# Antibody Fv variants against the SufBD protein of Enterococcus

The target was the Enterococcus SufBD protein: MEDLFELLTAKDTKEAMTAFKQLEVEASTAPIYADDLASFLPALNTSRSCGRGRTFKFFMINARWDSQKFIETHLEEILAVLDDSKAPVVRQCIPYLAHLAQAKPELVPTIKTKLANLDLSQYKESMRSLIERDSAKLLAEID

The starting Fv, with each chain numbered sequentially: VH: DVQLKQSGPGLVQPSQSLSITCTVSGFSLTSNNVHWVRQSPGKGLEWLGVIYSSGNTDYNAAFISRLTISKDNSKSQVFFKMNSLQANDTGIYYCGRENDDGGLDYWGQGTSVTVSS VL: DIQMTQTTSSLSASLGDRVTISCRASQDIWNFLNWYQQKPDGTVKLLIYQTDKLQSGVPSRFSGSGSGTDYSLTISNLEQEDIATYFCQQLLDVPWTFGGGTKLEIK

Modelled complex:
């Protein structure tokens, strides 16, 4: 658990990237961390932007195992990562919403509303264009 | 099928303008961004600019004073115009489609441009 | 502007070899990095996007890795058709800049 918290908040090193990819593989088949989601909620506010994004992804890949509805209870706080000032964080996180939509289809209207209300004016036009494409691709996938 | 077909000159005199038309098929210019990239012996690949689906543009600052990119959505054409060519502008000029992930997945065949001294 | 450096300009290897091509950015580019293949006839293909994602139709012997400022393209089981020049490109911010290229030749 402390090792996972360190992984979620770490720099994007080769070791951290490799470990997170392994975590994604493990979470696709087993509820390894599903009982401990509350312990990782503080990582959404870590000072490293890559750590905020990785933590969002962690909640998304565990959505299928969240039988206690932890994610629904904290949904506004979790989805707030999509408002991040760093466009790369938003871009990396949007595709992971597919996990949430698949695991909890009743949340699809909330996901659609969140994407529609993103304040893209805070980003350079080059990044706005890419975020808009990321959103459209996700929306097509979850319909 | 997605295609980008380029037209334009091969030989240009110094101080003249270069005009290249990129005619696209298999996708709409109202929903896709198109980039321009050149390749020269001295500088390798250089990004020159982009025209967005909206019609807005961004240019490499090194070229912004002499480069204009525009389009005609109904004709599926993107236009490249660069003024005041010099010998170091000699190279191959490409248009390319930006895919959903930001990469240039389809490139035109290239337009070879020689600026004679 | 973000500078992209490919320190190896040319590289020779044998058929069947595993080859790694390196690319370094002048700042963290957040894995917004693509790899392109330019054949000797000048045609260019996108191979890898977002550091490690394989473009449709690209053989699985191509793979990408990296983070921060350091990225690499790996070709396993080198084949004759892999004779080409390989370019990295950052897509974090305009201007979208390219590495100088690595020309791959087969002994």
């Amino acid at each position: 658990m402390e090792d996972l918290f360190e992984l979620l908040t770490a720099k994007d090193t080769k070791e951290a990237m490799t470990a997170f990819k392994q975590l994604e593989v493990e979470a696709s088949t087993a509820p390894i961390y599903a009982d401990d989601l509350a312990s990782f909620l503080p990582a959404l506010n870590t000072s490293r932007s890559c750590g905020r994004g990785r933590t969002f992804k962690f909640f998304m890949i565990n959505a299928r195992w969240d039988s206690q509805k932890f994610i629904e209870t904290h949904l506004e706080e979790i989805l707030a990562v999509l408002d991040d000032s760093k466009a790369p964080v938003v871009r990396q996180c949007i595709p992971y919403l597919a996990h949430l939509a698949q695991a909890k289809p009743e949340l699809v209207p909330t996901i659609k509303t969140k994407l529609a209300n993103l304040d893209l004016s805070q980003y350079k036009e080059s990044m706005r264009s890419l975020i808009e494409r990321d959103s459209a691709k996700l929306l097509a996938e979850i319909d | 099928d997605v295609q980008l077909k380029q037209s334009g000159p091969g030989l240009v005199q110094p101080s003249q303008s270069l005009s290249i038309t990129c005619t696209v098929s298999g996708f709409s210019l109202t929903s896709n961004n198109v980039h321009w990239v050149r390749q020269s012996p001295g500088k390798g690949l250089e990004w020159l600019g982009v025209i967005y689906s909206s019609g807005n543009t961004d240019y490499n600052a090194a070229f912004i004073s002499r480069l204009t990119i525009s389009k005609d959505n109904s004709k599926s054409q993107v236009f490249f115009k660069m003024n005041s060519l010099q010998a170091n502008d000699t190279g191959i000029y490409y248009c390319g489609r930006e895919n959903d992930d930001g990469g240039l997945d389809y490139w035109g065949q290239g337009t070879s441009v020689t600026v004679s001294s | 502007d973000i500078q992209m450096t490919q320190t190896t300009s040319s590289l020779s290897a044998s058929l069947g070899d595993r080859v790694t091509i390196s690319c370094r950015a002048s700042q963290d580019i957040w894995n917004f990095l693509n790899w392109y293949q330019q054949k000797p006839d000048g045609t260019v293909k996108l191979l890898i996007y977002q550091t490690d994602k394989l473009q449709s139709g690209v053989p699985s012997r191509f793979s990408g890795s990296g983070s921060g400022t350091d990225y690499s393209l790996t070709i396993s089981n080198l084949e004759q058709e892999d004779i080409a020049t390989y370019f990295c490109q950052q897509l974090l911010d305009v201007p979208w800049t390219f590495g100088g290229g690595t020309k791959l030749e087969i002994k």

All structures and all shifts in binding described here were computed predictions, not measurements.

## Trial 1: VH E98G

VH E98G decreased predicted affinity relative to the starting design, which remained the reference, the best design so far. The glutamate, in CDR-H3, had only grazed target L130 and R133, yet with glycine the Fv could not be placed reliably. Such light contacts hardly explained the loss, though glycine may have loosened the loop.

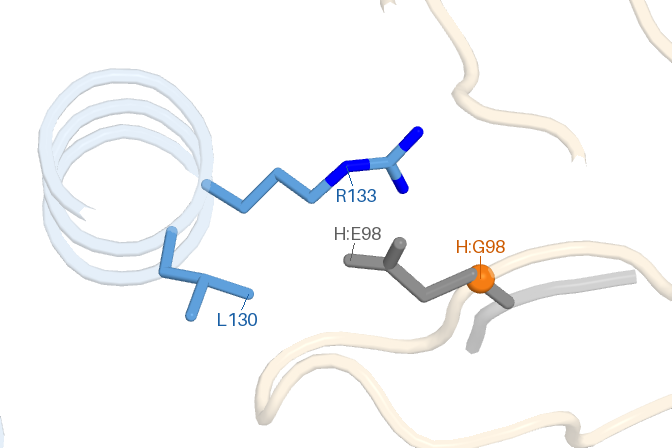
VH E98G is shown near target L130 and R133, with the old side chain in gray, the new one in orange and target residues in blue. Here and below, any dashes link polar atoms that lie close in one sampled model; the text counts only contacts that most of the models share.

## Trial 2: VH N99G

Predicted affinity also decreased with VH N99G, and the change was dropped. This CDR-H3 asparagine had just brushed target R133, and the glycine variant had no dependable binding mode. The side chain perhaps mattered more for loop shape than for direct contact.

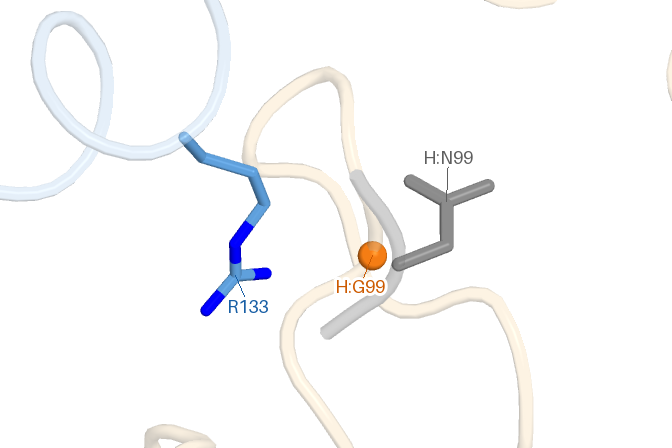
VH N99G is shown beside target R133.

## Trial 3: VL N31W

VL N31W, in CDR-L1, decreased predicted affinity and was not kept. The asparagine had made marginal contact with target Q92, while tryptophan left the arrangement of the complex uncertain. Its large, rigid ring may have been hard to accommodate.

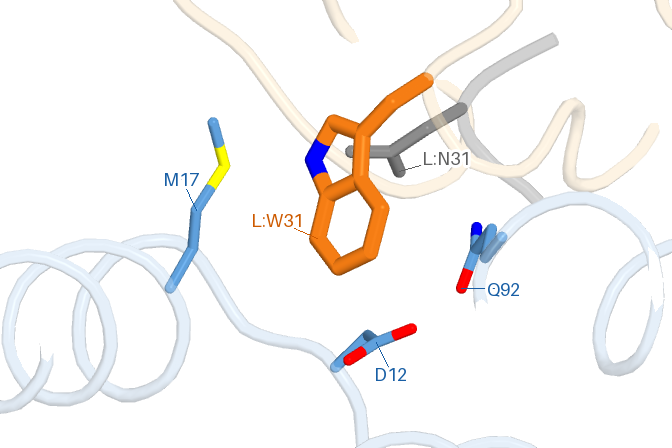
VL N31W is shown with target D12, M17 and Q92.

## Trial 4: VL F32E

VL F32E, in CDR-L1, greatly increased predicted affinity, and the variant became the reference. Phenylalanine had rested against target R91. Glutamate formed a salt bridge with that arginine and also packed against target P88 and M127. Elsewhere, VH D100 gained contact with target R133, and VL W30 with target K86. Giving the positively charged arginine an acidic partner probably accounted for much of the gain.

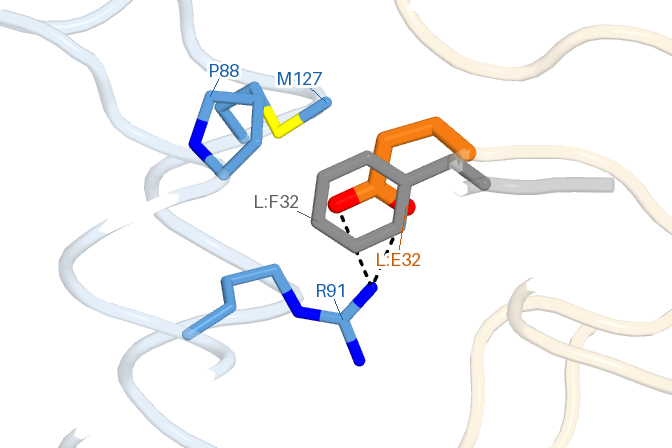
VL F32E is shown with target P88, R91 and M127.

## Trial 5: VH Y52R

With VH Y52R, predicted affinity decreased sharply, so the reference stood. The CDR-H2 tyrosine had lain against target E125 and S126, and the arginine variant found no convincing placement. Although arginine could in principle pair with the target glutamate, its flexible chain was apparently a poor substitute for tyrosine.

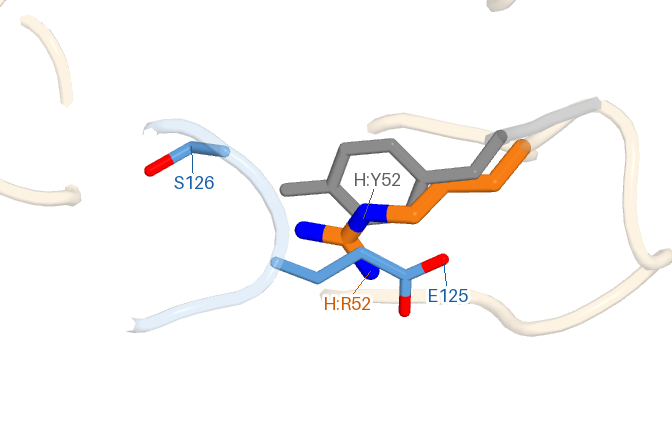
VH Y52R is overlaid on the reference pose, beside target E125 and S126.

## Trial 6: VH E98N + VH N99D

VH E98N + VH N99D brought a large decrease in predicted affinity, and neither change was retained. In the current reference, VH E98 packed against target R133 and formed a salt bridge with it, while VH N99 made a backbone hydrogen bond to the same arginine. The variant gave no trustworthy complex. Moving the negative charge one step along CDR-H3 may have broken the pairing, but the two changes could not be judged separately.

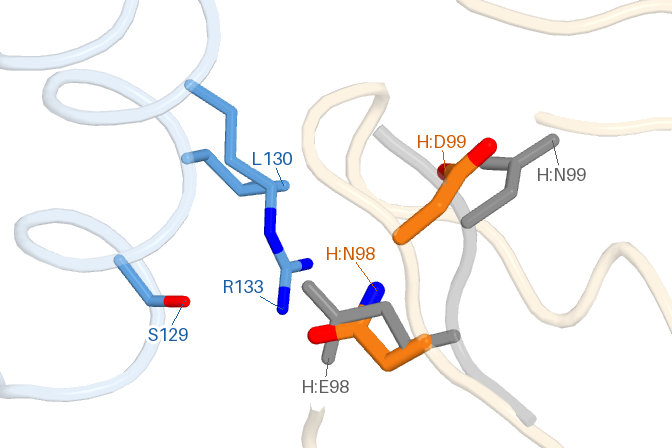
VH E98N + VH N99D is overlaid on the reference pose, with target S129, L130 and R133.

## Trial 7: VH Y52F

Predicted affinity decreased steeply with VH Y52F, and tyrosine stayed. Phenylalanine lay against target E125 and S126 just as tyrosine had, so the contacts did not explain the result. Because the two residues differ only by a hydroxyl, that group presumably mattered.

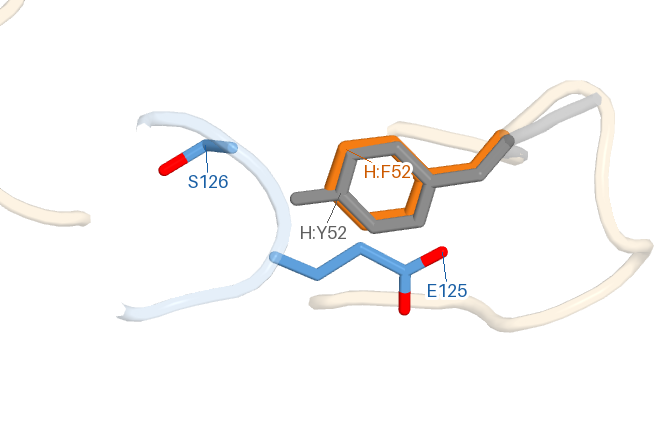
VH Y52F is shown with target E125 and S126.

## Trial 8: VL L91F

VL L91F, in CDR-L3, greatly decreased predicted affinity and was discarded. Leucine had only skimmed target M127, whereas phenylalanine packed against target L130. However, VL S67 lost its hydrogen bond to the backbone of target D12, and VL W96 lost its packing against target S126. The bulkier ring may have gained its local contact by nudging the rest of the interface out of position.

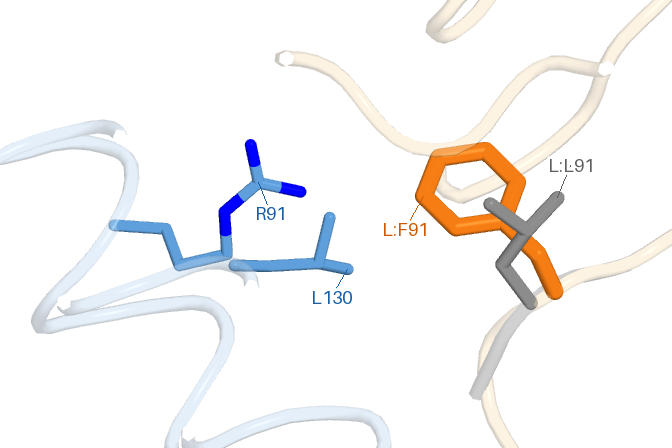
VL L91F is shown with target R91 and L130.

## Trial 9: VL E32Y

A large decrease in predicted affinity followed VL E32Y, so glutamate was retained. It had formed a salt bridge with target R91 and nestled against target P88 and M127. With tyrosine, no binding mode could be assigned with confidence. Like the original phenylalanine, tyrosine lacked the negative charge that seemed to suit this site.

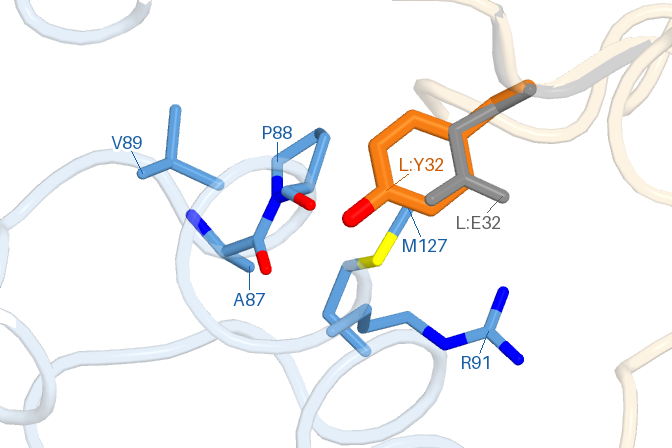
VL E32Y is overlaid on the reference pose, with target A87, P88, V89, R91 and M127.

## Trial 10: VH E98Y

VH E98Y strongly decreased predicted affinity, leaving the reference unchanged. It removed the glutamate that packed against target R133 and paired with its charge, and the position of the Fv became uncertain. Variants with glycine, asparagine (alongside a second change) and tyrosine had now all fared worse, suggesting that this position needed its acidic side chain.

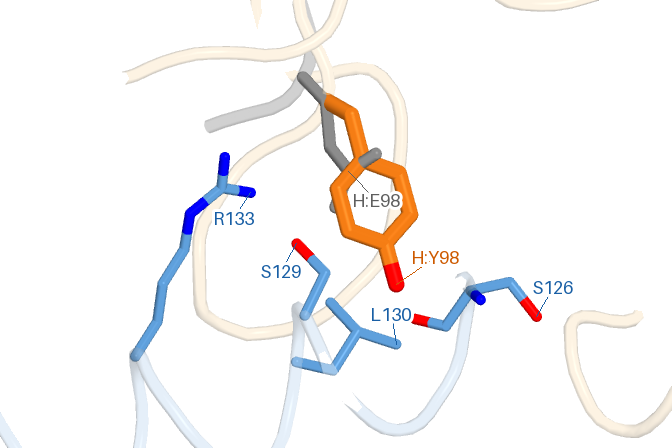
VH E98Y is overlaid on the reference pose, with target S126, S129, L130 and R133.

## Trial 11: VL N31L

Predicted affinity increased with VL N31L, which joined VL F32E in the new reference. Asparagine had scarcely reached target M17 and Q92, while leucine packed against the methionine. A nonpolar side chain was plausibly a better partner for that hydrophobic residue. Tryptophan had fared poorly here, albeit in the starting design, so size and shape probably mattered as well.

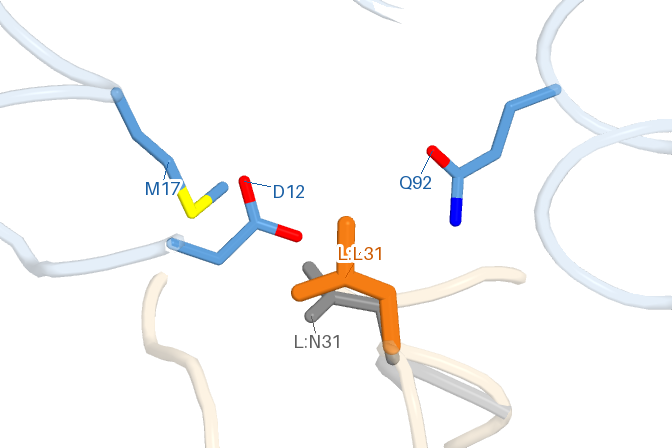
VL N31L is shown with target D12, M17 and Q92.

## Trial 12: VL W30F + VL D93K

VL W30F + VL D93K decreased predicted affinity by a wide margin, and both changes were dropped. In CDR-L1, VL W30 had covered target S49, K86, P88 and V89 and made a backbone hydrogen bond to target Q92. In CDR-L3, VL D93 had lain against target K124 in a salt bridge. The variant could not be positioned reliably. The smaller ring may have covered too little surface, and the new lysine may have repelled target K124, but neither effect was isolated.

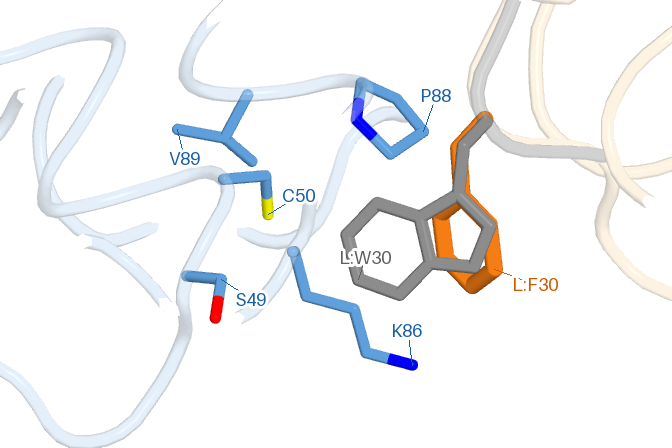
VL W30F is overlaid on the reference pose, with target S49, C50, K86, P88 and V89.

## Trial 13: VH S54R + VL L91I

VH S54R + VL L91I increased predicted affinity, and both changes entered the reference. In CDR-H2, the serine had hydrogen-bonded to target E125. Arginine made a salt bridge to that glutamate and packed against target R128, although this brought two positive charges close together.

In CDR-L3, leucine had brushed target M127, and isoleucine made similarly faint contact with target R91, M127 and L130. The salt bridge offered a plausible explanation for the gain, but neither change was tried alone, so the credit belonged to the pair.

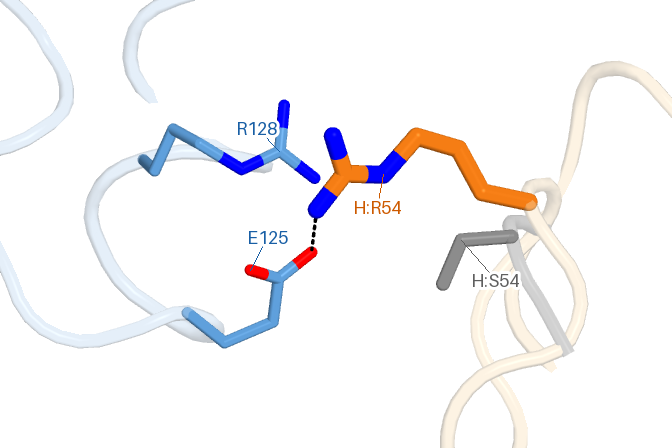
VH S54R is shown with target E125 and R128.

## Trial 14: VH Y52K + VH G102D

Predicted affinity decreased greatly with VH Y52K + VH G102D, and the reference held. VH Y52 had by now been packing against target E125, S126 and S129 and hydrogen-bonding to the backbone of target S126. VH G102, in CDR-H3, had grazed target L130. No dependable complex emerged for the variant. The loss fitted the earlier replacements of this tyrosine, although placing aspartate near a hydrophobic leucine could also have contributed.

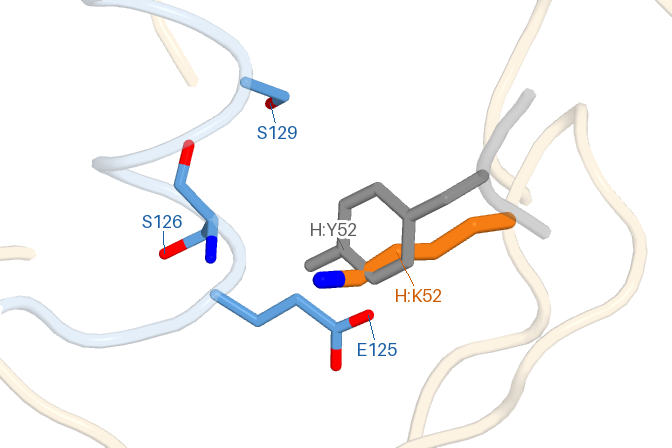
VH Y52K is shown with target E125, S126 and S129.

## Trial 15: VH N56K

VH N56K, in CDR-H2, left predicted affinity essentially unchanged and was not adopted. Asparagine had both packed against target E125 and hydrogen-bonded to it. Lysine kept only the packing, forming no salt bridge despite its opposite charge. Meanwhile, VH R54 gained a salt bridge with target E132, which may have offset the lost hydrogen bond.

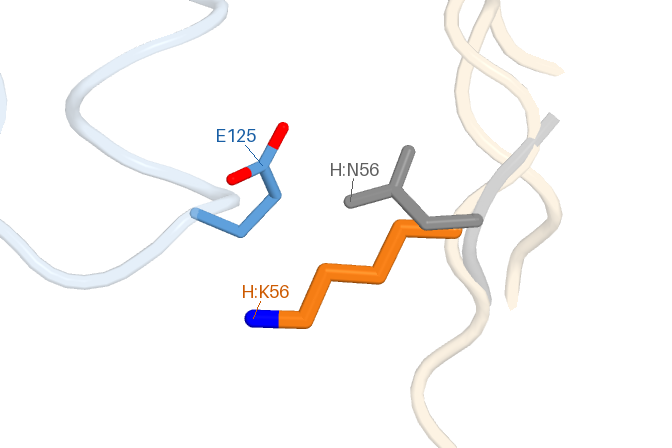
VH N56K is shown beside target E125.

## Trial 16: VH D101L + VL E32Y

VH D101L + VL E32Y caused a large decrease in predicted affinity, and the pair was set aside. In CDR-H3, VH D101 had made a salt bridge with target K137 and a backbone hydrogen bond to target R91, while lying near the like charge of target D134. Leucine merely brushed target R91. At VL position 32, tyrosine still packed against target P88 and R91, but lost the salt bridge and the contact with target M127.

Elsewhere, VH R54 lost its salt bridge with target E125, VH D100 its packing against target R133, and VL L92 its packing against target P88. VH E98 gained a backbone hydrogen bond to target R133. Removing acidic partners probably hurt, but VL E32Y alone had already caused a large predicted decrease, so the share of VH D101L remained unknown.

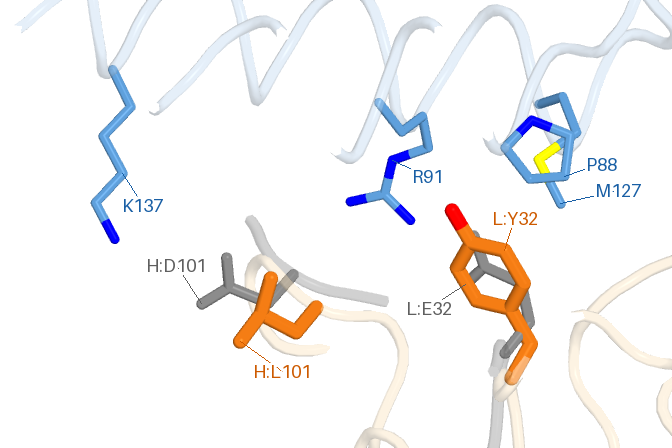
VH D101L + VL E32Y is shown with target P88, R91, M127 and K137.

## The final design and what the predictions favored

The best design was the reference from trial 13, carrying VH S54R + VL N31L + VL F32E + VL L91I. Its predicted affinity was far higher than that of the starting design, and its interface was modelled with confidence.

Its sequence was: VH: DVQLKQSGPGLVQPSQSLSITCTVSGFSLTSNNVHWVRQSPGKGLEWLGVIYSRGNTDYNAAFISRLTISKDNSKSQVFFKMNSLQANDTGIYYCGRENDDGGLDYWGQGTSVTVSS VL: DIQMTQTTSSLSASLGDRVTISCRASQDIWLELNWYQQKPDGTVKLLIYQTDKLQSGVPSRFSGSGSGTDYSLTISNLEQEDIATYFCQQILDVPWTFGGGTKLEIK

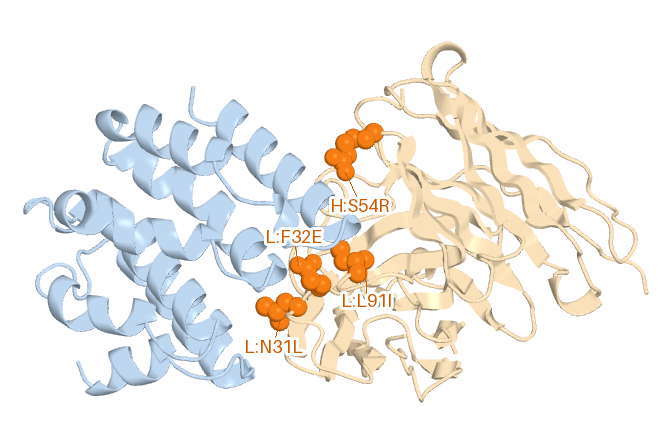
The whole final complex is shown with the target in pale blue, the binder in pale orange and the side chains that differ from the start as orange spheres.

The predictions favored acidic side chains facing the target's basic residues. The clearest cases were VL E32 with target R91 and VH E98 with target R133. Salt bridges from VH D101, VL D93 and VL D52 to target K137, K124 and K21, respectively, fitted this pattern but were not tested individually.

Around target E125 and S126, the predictions favored tyrosine at VH position 52, apparently including its hydroxyl. VH R54 supplied a positive partner for target E125, though its benefit was seen only together with VL I91, and VH position 56 accepted asparagine or lysine. Nonpolar packing came from a medium-sized VL L31 against target M17 and from the broad ring of VL W30 over target P88 and V89.

The predictions argued against aromatic residues at VL positions 32 and 91, tryptophan at VL position 31, glycine at VH positions 98 and 99, and replacing VH Y52 or VH E98.